The target is methionine aminopeptidase.

Target sequence: MVKLKTLDDIKKIKKANEILARIFSDVIPKYIKPGISTWEIDKICEDYMLSQGAVCATKGYDIGWPYPPYPAATCISVNEEVVHGIPKKTKILQEGDIVSLDIVAKLDGYYGDAACTFPVGKIEQKYQDLIDTTRKARDLGIQQAIKGNRLGDIGHAIQSFCEPKGYSIVRDFCGHGVGFELHEDPYVMNYGRKGEGLVIEEGLVIAIEPMVNMGTHKVKIQKDGWTVKTIDKKRSAHFEHSVAIVDGKPLILSEL

Starting minibinder sequence: SMYLYMAIVLKLQDILEEEGIKLSKEQVEEVLRLVREWPAQNPEFSMDELEQAIRDAIREVKR

Folding the sequences together gives this model.
């Protein structure tokens, strides 16, 4: 059941998302350099969220057996890792890497959710192109989040931009409703056909989060039960905004 | 981002629609229960392998 949000709810969801926006714009970029571990990045983000009065909503997240709870404050996915990469002291960023940072903050009972992919030092142009395309695809998807449109319009915009360029869209993971909980109805696919799916209504709040691969769309779950990699080991990029429909139009919550 | 359990639910829905299979609510719940146990015995897997596990579970509950 889709739970629509009031303007007051959206204001609070935006406050949670502004914490994430500040991490991406001000806090973390100066640390994303060759030689830093993903553990150190996680600690910087965790400390910032705690300093702002937020809960790191992924830490200790438990989906039940057989998987152990998620152990960290952030998901940090490097190169062929698509999503849910576990921060580690032994995972050291190197010149030429790309790294996707996906963070969830809970503030005053409301959730924000956002992700960005960063270059590590100087990267090959083809990887910069992947990053730029994925970011643009997210933005094109957001442009379809208009009252009266359908969720398939979002996925179609993303898919039809990326696939002609030779990229693929990850199929097995998608966007979702967010705000009262981390994951709510509806599912928001990153592919699809125009005019299909749920009608987009005033007060809907969703995460739009394309995961775009250089090679096959197919992915593999790692032994840790969380980390997702491309099966061909080609790279993936991930961009996410939390978006509310206000006055019939998309309002990006996860930016300043 | 979306967690693996929700990816399983989504994949099940896609398979049922693609194959034109109708399951009762109780049958859907049993498929999900069977598939939740599968990763404990298969700690590293492709989503194609998980899809096959879902298809196998569907056949089991339809017996």
């Amino acid at each position: 059941m889709v739970k629509l949000k009031t303007l007051d709810d959206i204001k609070k969801i935006k406050k949670a998302n502004e914490i994430l926006a500040r991490i991406f714009s001000d806090v973390i970029p100066k640390y994303i350099k060759p030689g830093i571990s993903t553990w150190e990045i996680d600690k910087i983000c965790e400390d910032y969220m705690l300093s702002q009065g937020a809960v790191c909503a992924t830490k200790g997240y438990d989906i039940g057996w057989p998987y152990p709870p998620y152990p960290a404050a952030t998901c940090i996915s490097v190169n062929e890792e698509v999503v849910h990469g576990i921060p580690k002291k032994t995972k050291i960023l190197q010149e030429g890497d790309i790294v996707s940072l996906d963070i969830v903050a809970k503030l005053d009972g409301y959730y924000g959710d956002a992700a960005c992919t960063f270059p590590v030092g100087k990267i090959e142009q083809k990887y910069q192109d992947l990053i730029d395309t994925t970011r643009k695809a997210r933005d094109l998807g957001i442009q379809q989040a208009i009252k009266g449109n359908r969720l398939g319009d979002i996925g179609h915009a993303i898919q039809s931009f990326c696939e002609p360029k030779g990229y693929s869209i990850v199929r097995d993971f998608c966007g979702h409703g967010v705000g009262f909980e981390l994951h709510e109805d509806p599912y928001v696919m990153n592919y699809g056909r125009k005019g299909e799916g749920l009608v987009i209504e005033e007060g809907l709040v969703i995460a739009i989060e394309p995961m775009v691969n250089m090679g096959t769309h197919k992915v593999k779950i790692q032994k840790d039960g969380w980390t997702v990699k491309t099966i061909d080991k080609k790279r993936s990029a991930h961009f996410e905004h939390s978006v509310a429909i206000v006055d019939g139009k998309p309002l990006i919550l996860s930016e300043l | 981002s979306m967690y693996l359990y929700m990816a399983i639910v989504l994949k099940l829905q896609d398979i049922l629609e693609e194959e034109g299979i109708k399951l009762s609510k109780e049958q859907v719940e049993e498929v999900l229960r069977l598939v939740r146990e599968w990763p404990a015995q298969n700690p590293e897997f492709s989503m194609d392998e998980l899809e096959q596990a879902i298809r196998d579970a569907i056949r089991e509950v339809k017996r």

All structures and binding outcomes here are computed predictions, not measurements.

## Variant 1: M47Y

In the model, M47Y appears highly detrimental to binding. In the starting design, binder Met47 in helix 3 rests against target Asp172, Val219 and Ile221 and shares a backbone hydrogen bond with Val219. With tyrosine, the binder cannot be placed reliably on the target, possibly because a rigid ring does not fit where flexible methionine does. The starting design remains the parent.

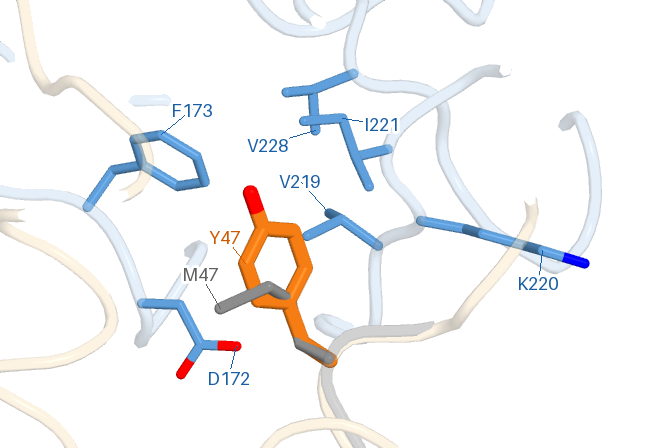
M47Y near target Asp172, Val219 and Ile221, with the old side chain in gray, the new one in orange and target residues in blue. In every panel, a dashed line is a polar contact in that particular model; only those that persist from model to model count as bonds in the text.

## Variant 2: R33M

The predicted effect of R33M is a large loss in affinity. Binder Arg33, in helix 2, has no consistent contact with the target, yet the variant yields no dependable model of the complex. The contacts do not explain this, although the arginine may support the binder's own fold or charge balance. The change is dropped.

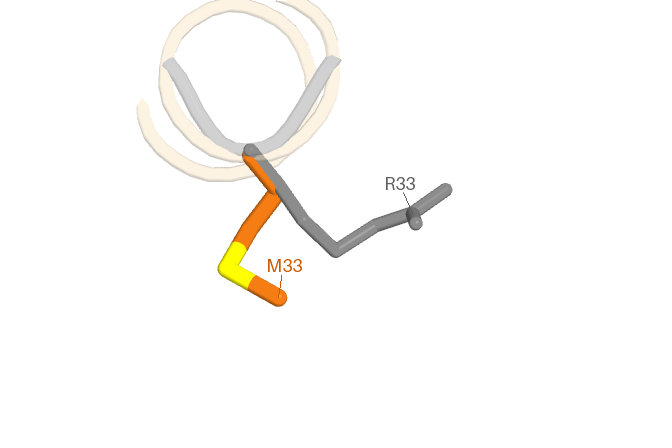
R33M laid onto the parent's pose, with no target residue close enough to be drawn.

## Variant 3: S1F

Computed against the parent, S1F is positive for binding. Ser1, at the tip of the binder's N-terminal loop, hydrogen-bonds to target His84 and, through its backbone, to Asp102 and His183. Phenylalanine trades the His84 bond for packing against target Thr58, Cys75, His84, Val104, Leu182 and His183, while its backbone bonds extend to Asp113, His176, Glu209 and Glu240.

The ring probably fills a pocket that serine leaves empty, seating the terminus among the acidic residues and histidines. Elsewhere, binder Pro43 gains a backbone hydrogen bond to target Tyr67, and binder Tyr3 loses contact with target Leu182. S1F is carried forward.

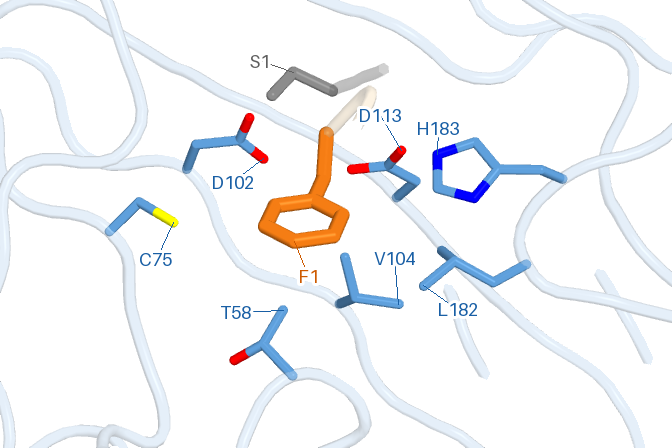
S1F among target Thr58, Cys75, Asp102, Val104, Asp113, Leu182 and His183.

## Variant 4: D14Q

With D14Q in the binder, predicted binding improves. Asp14, in binder helix 1, makes no lasting contact with the target, and glutamine only grazes target Met189 and Tyr191. Such light contact explains little, though a neutral amide may suit this largely nonpolar patch better than a carboxylate. This variant becomes the parent.

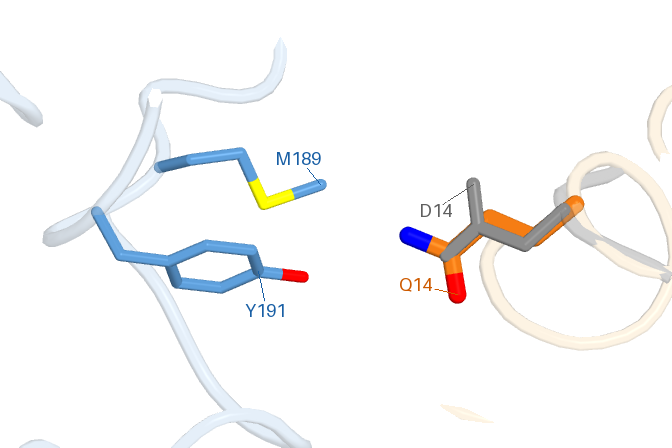
D14Q beside target Met189 and Tyr191.

## Variant 5: Y3D

The Y3D change is predicted to boost affinity for the target. In the binder's N-terminal loop, Tyr3 lies against target Tyr61, Ile63 and Trp226. Aspartate keeps those neighbours, also contacts target His183, and hydrogen-bonds to both Tyr61 and His183. A short hydrogen-bond acceptor seems to use these polar groups better than a bulky ring does.

Binder Phe1 also picks up packing with target Tyr61, as does binder Glu37 with target Trp65. Y3D joins S1F and D14Q in the parent.

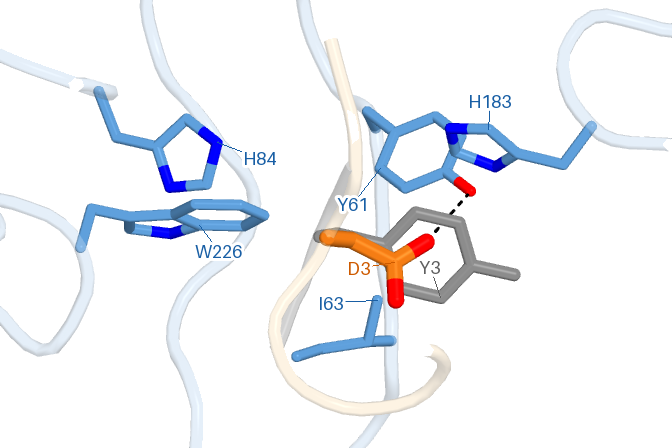
Y3D with target Tyr61, Ile63, His84, His183 and Trp226.

## Variant 6: S46T

S46T appears inconsequential for modelled binding. Binder Ser46, in the loop before helix 3, brushes target Val219 and Lys220. Threonine, with its extra methyl group, sits more firmly against Lys220, while binder Pro39 loses its packing with target Pro66. These small shifts may offset each other or simply matter little. The parent is unchanged.

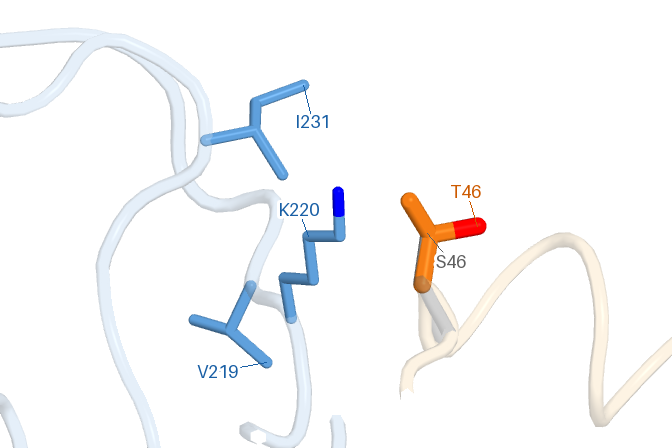
S46T near target Val219, Lys220 and Ile231.

## Variant 7: A40Q

For A40Q, the prediction suggests no real difference in affinity. Binder Ala40, in helix 2, meets target Trp65 and Pro66, and the longer glutamine reaches the same pair without adding a hydrogen bond. Binder Pro39 loses its packing with Pro66. Alanine apparently supplies what contact this site offers, and it stays.

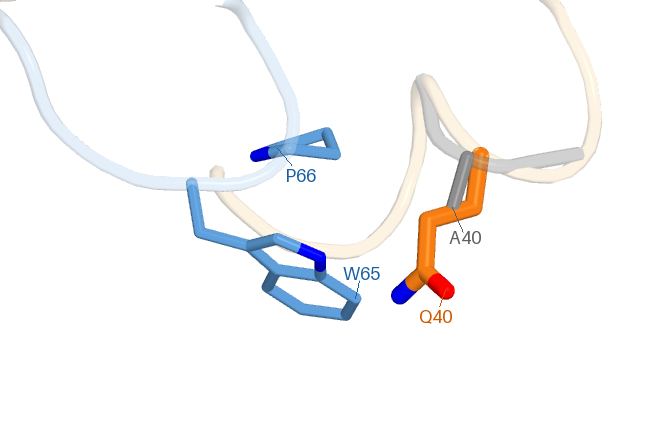
A40Q beside target Trp65 and Pro66.

## Variant 8: R36M

Relative to the parent, R36M gives a flat computed binding outcome. Binder Arg36, in helix 2, skims the target loop from Ile63 to Tyr67. Methionine makes closer contact with Ile63 and Tyr67, as suits a nonpolar side chain, but binder Leu4 loses contact with target Ile221. The trade brings no evident benefit, and the change is not kept.

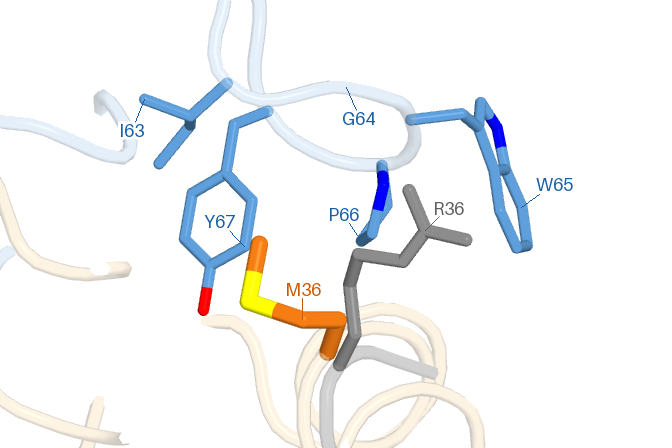
R36M alongside target Ile63, Gly64, Trp65, Pro66 and Tyr67.

## Variant 9: F45Y

With F45Y, predicted binding holds steady. At this binder loop position, both residues lean on target Ile221 and form a backbone-to-backbone hydrogen bond with it. The added hydroxyl finds no target partner, which may be why the rings are interchangeable, even though binder Leu4 loses its contact with Ile221. The parent retains Phe45.

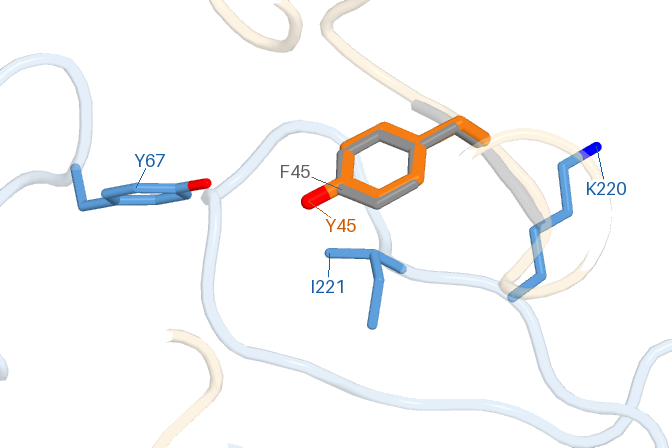
F45Y near target Tyr67, Lys220 and Ile221.

## Variant 10: Q14F

The Q14F change is expected to leave affinity about the same. Binder Gln14 lightly touches target Met189 and Tyr191, whereas phenylalanine settles against Met189. Because two such different neutral residues perform alike, the earlier gain at this position may owe more to removing aspartate than to any new contact. Gln14 is retained.

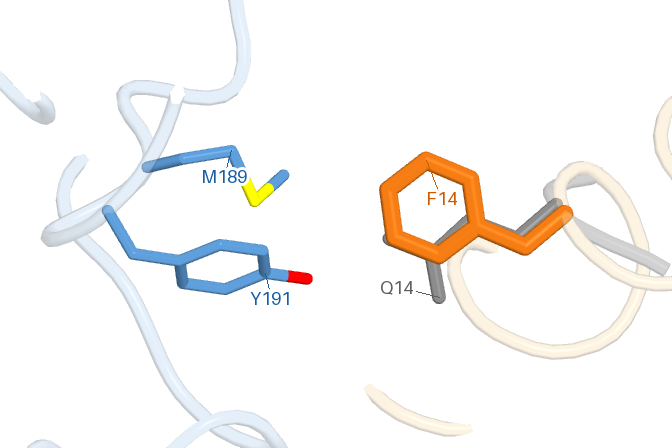
Q14F beside target Met189 and Tyr191.

## Variant 11: E44M

E44M appears strongly detrimental to predicted binding. Binder Glu44, in the loop after helix 2, lies along target Lys220, Gln222 and Lys223 and forms a salt bridge with Lys220. The methionine variant has no reliable bound arrangement. This lysine-rich stretch plausibly prefers an acidic or polar partner to a hydrophobic one. The change is discarded.

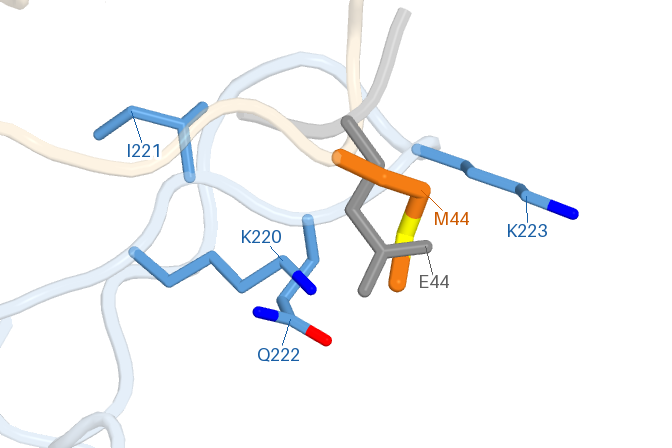
E44M laid onto the parent's pose, near target Lys220, Ile221, Gln222 and Lys223.

## Variant 12: P39L

The prediction for P39L is a gain in affinity. At this position in binder helix 2, proline and leucine both contact target Pro66 and Tyr67, so the partners alone do not explain the result. Leucine may cover them more fully, or steady the helix by restoring a backbone NH group.

The gain comes even though binder Asp3 loses contact with target Trp226 and binder Glu44 loses its salt bridge to target Lys220. That bridge alone is therefore unlikely to account for the E44M result. P39L is carried forward.

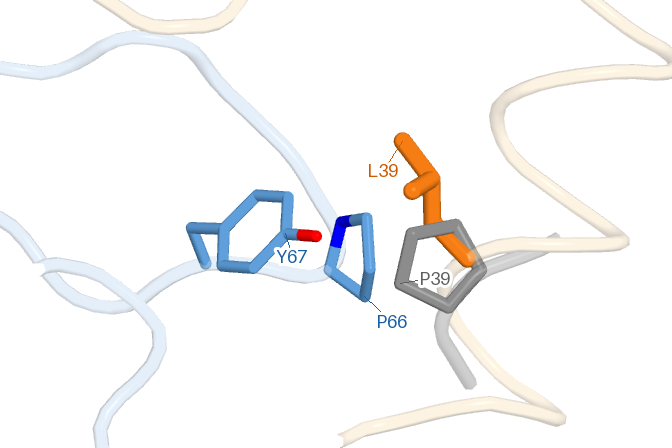
P39L beside target Pro66 and Tyr67.

## Variant 13: Y5F

Computed against the parent, Y5F is neutral for binding. Binder Tyr5, in helix 1, rests on target Ile63, and phenylalanine does the same. The contact seems to rely on the ring, with little role for the hydroxyl. The parent keeps Tyr5.

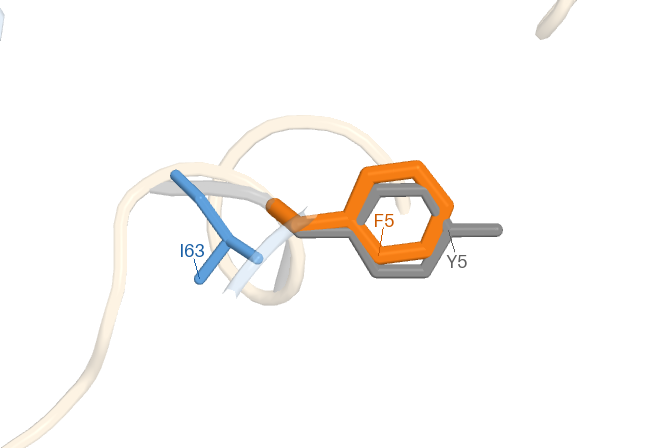
Y5F next to target Ile63.

## Variant 14: M2E

With M2E in the binder, predicted binding worsens. Binder Met2 nestles against target Phe173, Cys174 and Tyr187, and its backbone hydrogen-bonds to His84. Glutamate keeps most of this and adds a hydrogen bond to the Cys174 backbone, but no longer reaches Tyr187.

Hydrogen bonds also disappear between binder Asp3 and target His183, and between binder Arg36 and the backbone of target Ile63 and Trp65. Placing a charge in this nonpolar site probably costs more than the new bond returns. Met2 stays.

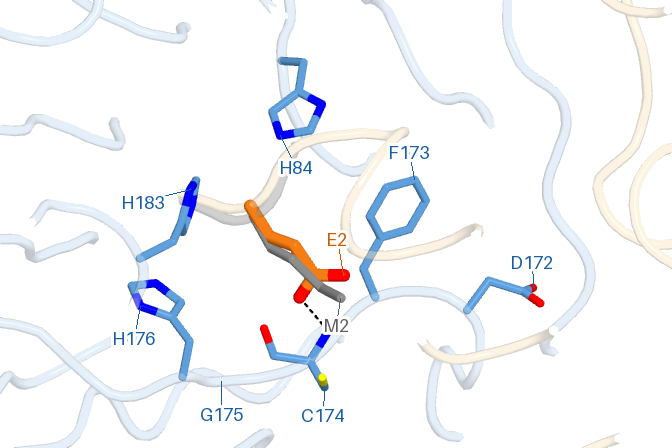
M2E among target residues including His84, Phe173, Cys174 and His183.

## Variant 15: P43Y

The P43Y change is predicted to have little effect on affinity. Binder Pro43, in the loop after helix 2, has only glancing contact with target Ile221, Gln222 and Lys223, and the larger tyrosine engages them no further. The salt bridge from binder Glu44 to target Lys220 returns without evident benefit. The change is not adopted.

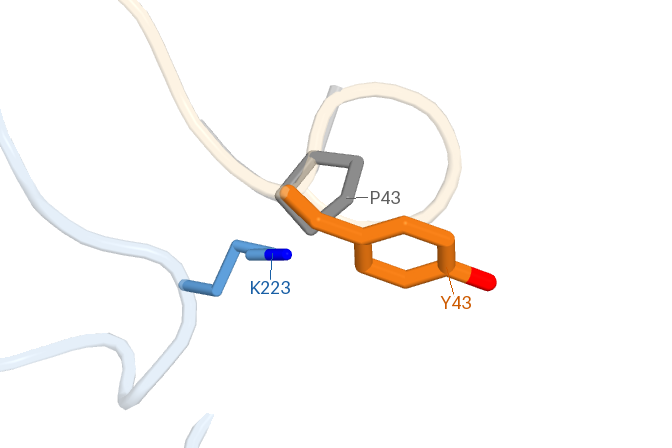
P43Y near target Lys223.

## Variant 16: K25E

In the model, K25E appears inconsequential for binding. Neither lysine nor glutamate at this position in binder helix 2 makes a persistent contact with the target, so the charge reversal probably lies too far from the interface to matter. The parent stands.

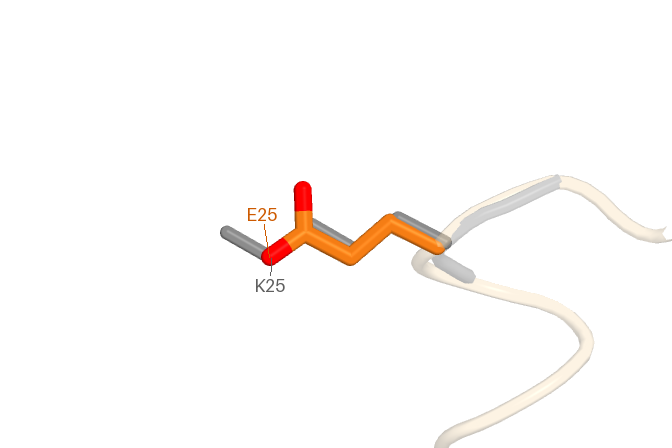
K25E, with no target residue close enough to be drawn.

## Variant 17: P43G

P43G is expected to make no real difference to affinity. Like proline, glycine in this binder loop only skirts target Ile221, Gln222 and Lys223, and binder Glu44 again recovers its salt bridge to target Lys220. Similar results for proline, tyrosine and glycine suggest that this side chain contributes little. Pro43 is retained.

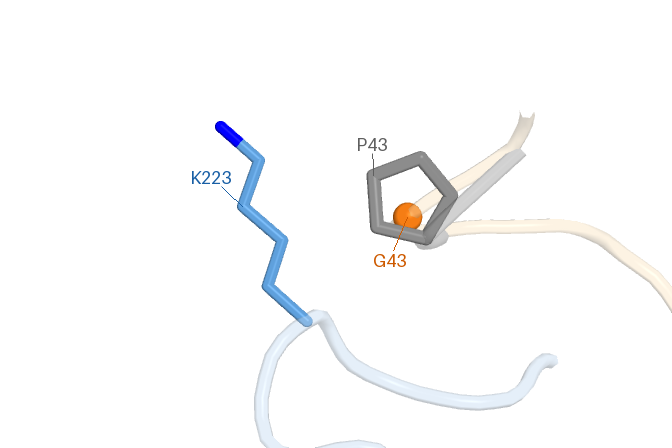
P43G near target Lys223.

## Final design and target preferences

The best design combines S1F, Y3D, D14Q and P39L. It is predicted to bind far better than the starting design, and its interface is modelled with confidence.

Final sequence: FMDLYMAIVLKLQQILEEEGIKLSKEQVEEVLRLVREWLAQNPEFSMDELEQAIRDAIREVKR

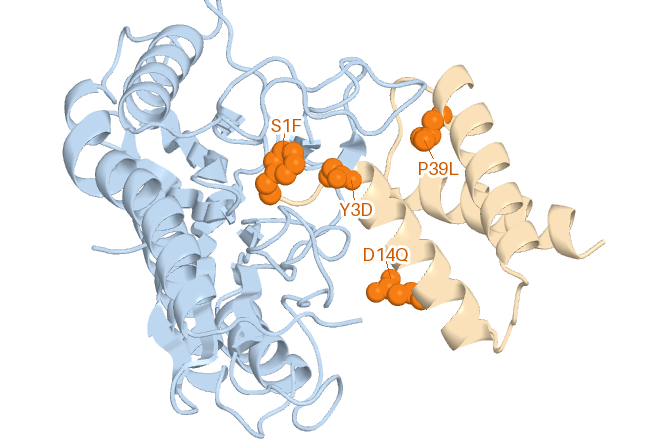
The final complex, with the target in pale blue, the binder in pale orange and the side chains that differ from the start as orange spheres.

The predictions favor a binder anchored by its N-terminus. At position 1, an aromatic ring fits against target Thr58, Tyr61, Cys75, Val104 and Leu182, while the backbone bonds to nearby acidic residues and histidines. Position 2 favors nonpolar methionine against target Phe173, Cys174 and Tyr187. Position 3 favors a short acceptor, aspartate, for target Tyr61 and His183.

Helix 1 extends the nonpolar contact, with binder Met6, Ala7 and Leu10 covering target Phe173, Tyr187 and Met189, and a neutral residue is preferred at position 14. In helix 2, leucine is favored over proline at position 39, facing target Pro66 and Tyr67. Along target Lys218 to Lys223, the best model uses acidic binder Glu44 and Asp48, an aromatic residue at 45 and flexible Met47, the last two also bonding backbone to backbone with the target.

The predictions argue against glutamate at binder position 2, aspartate at 14 and, most strongly, methionine at 44 and tyrosine at 47. They also favor keeping Arg33, despite its lack of target contacts. The changes tested at binder positions 5, 25, 36, 40, 43, 45 and 46 are tolerated but offer no predicted gain.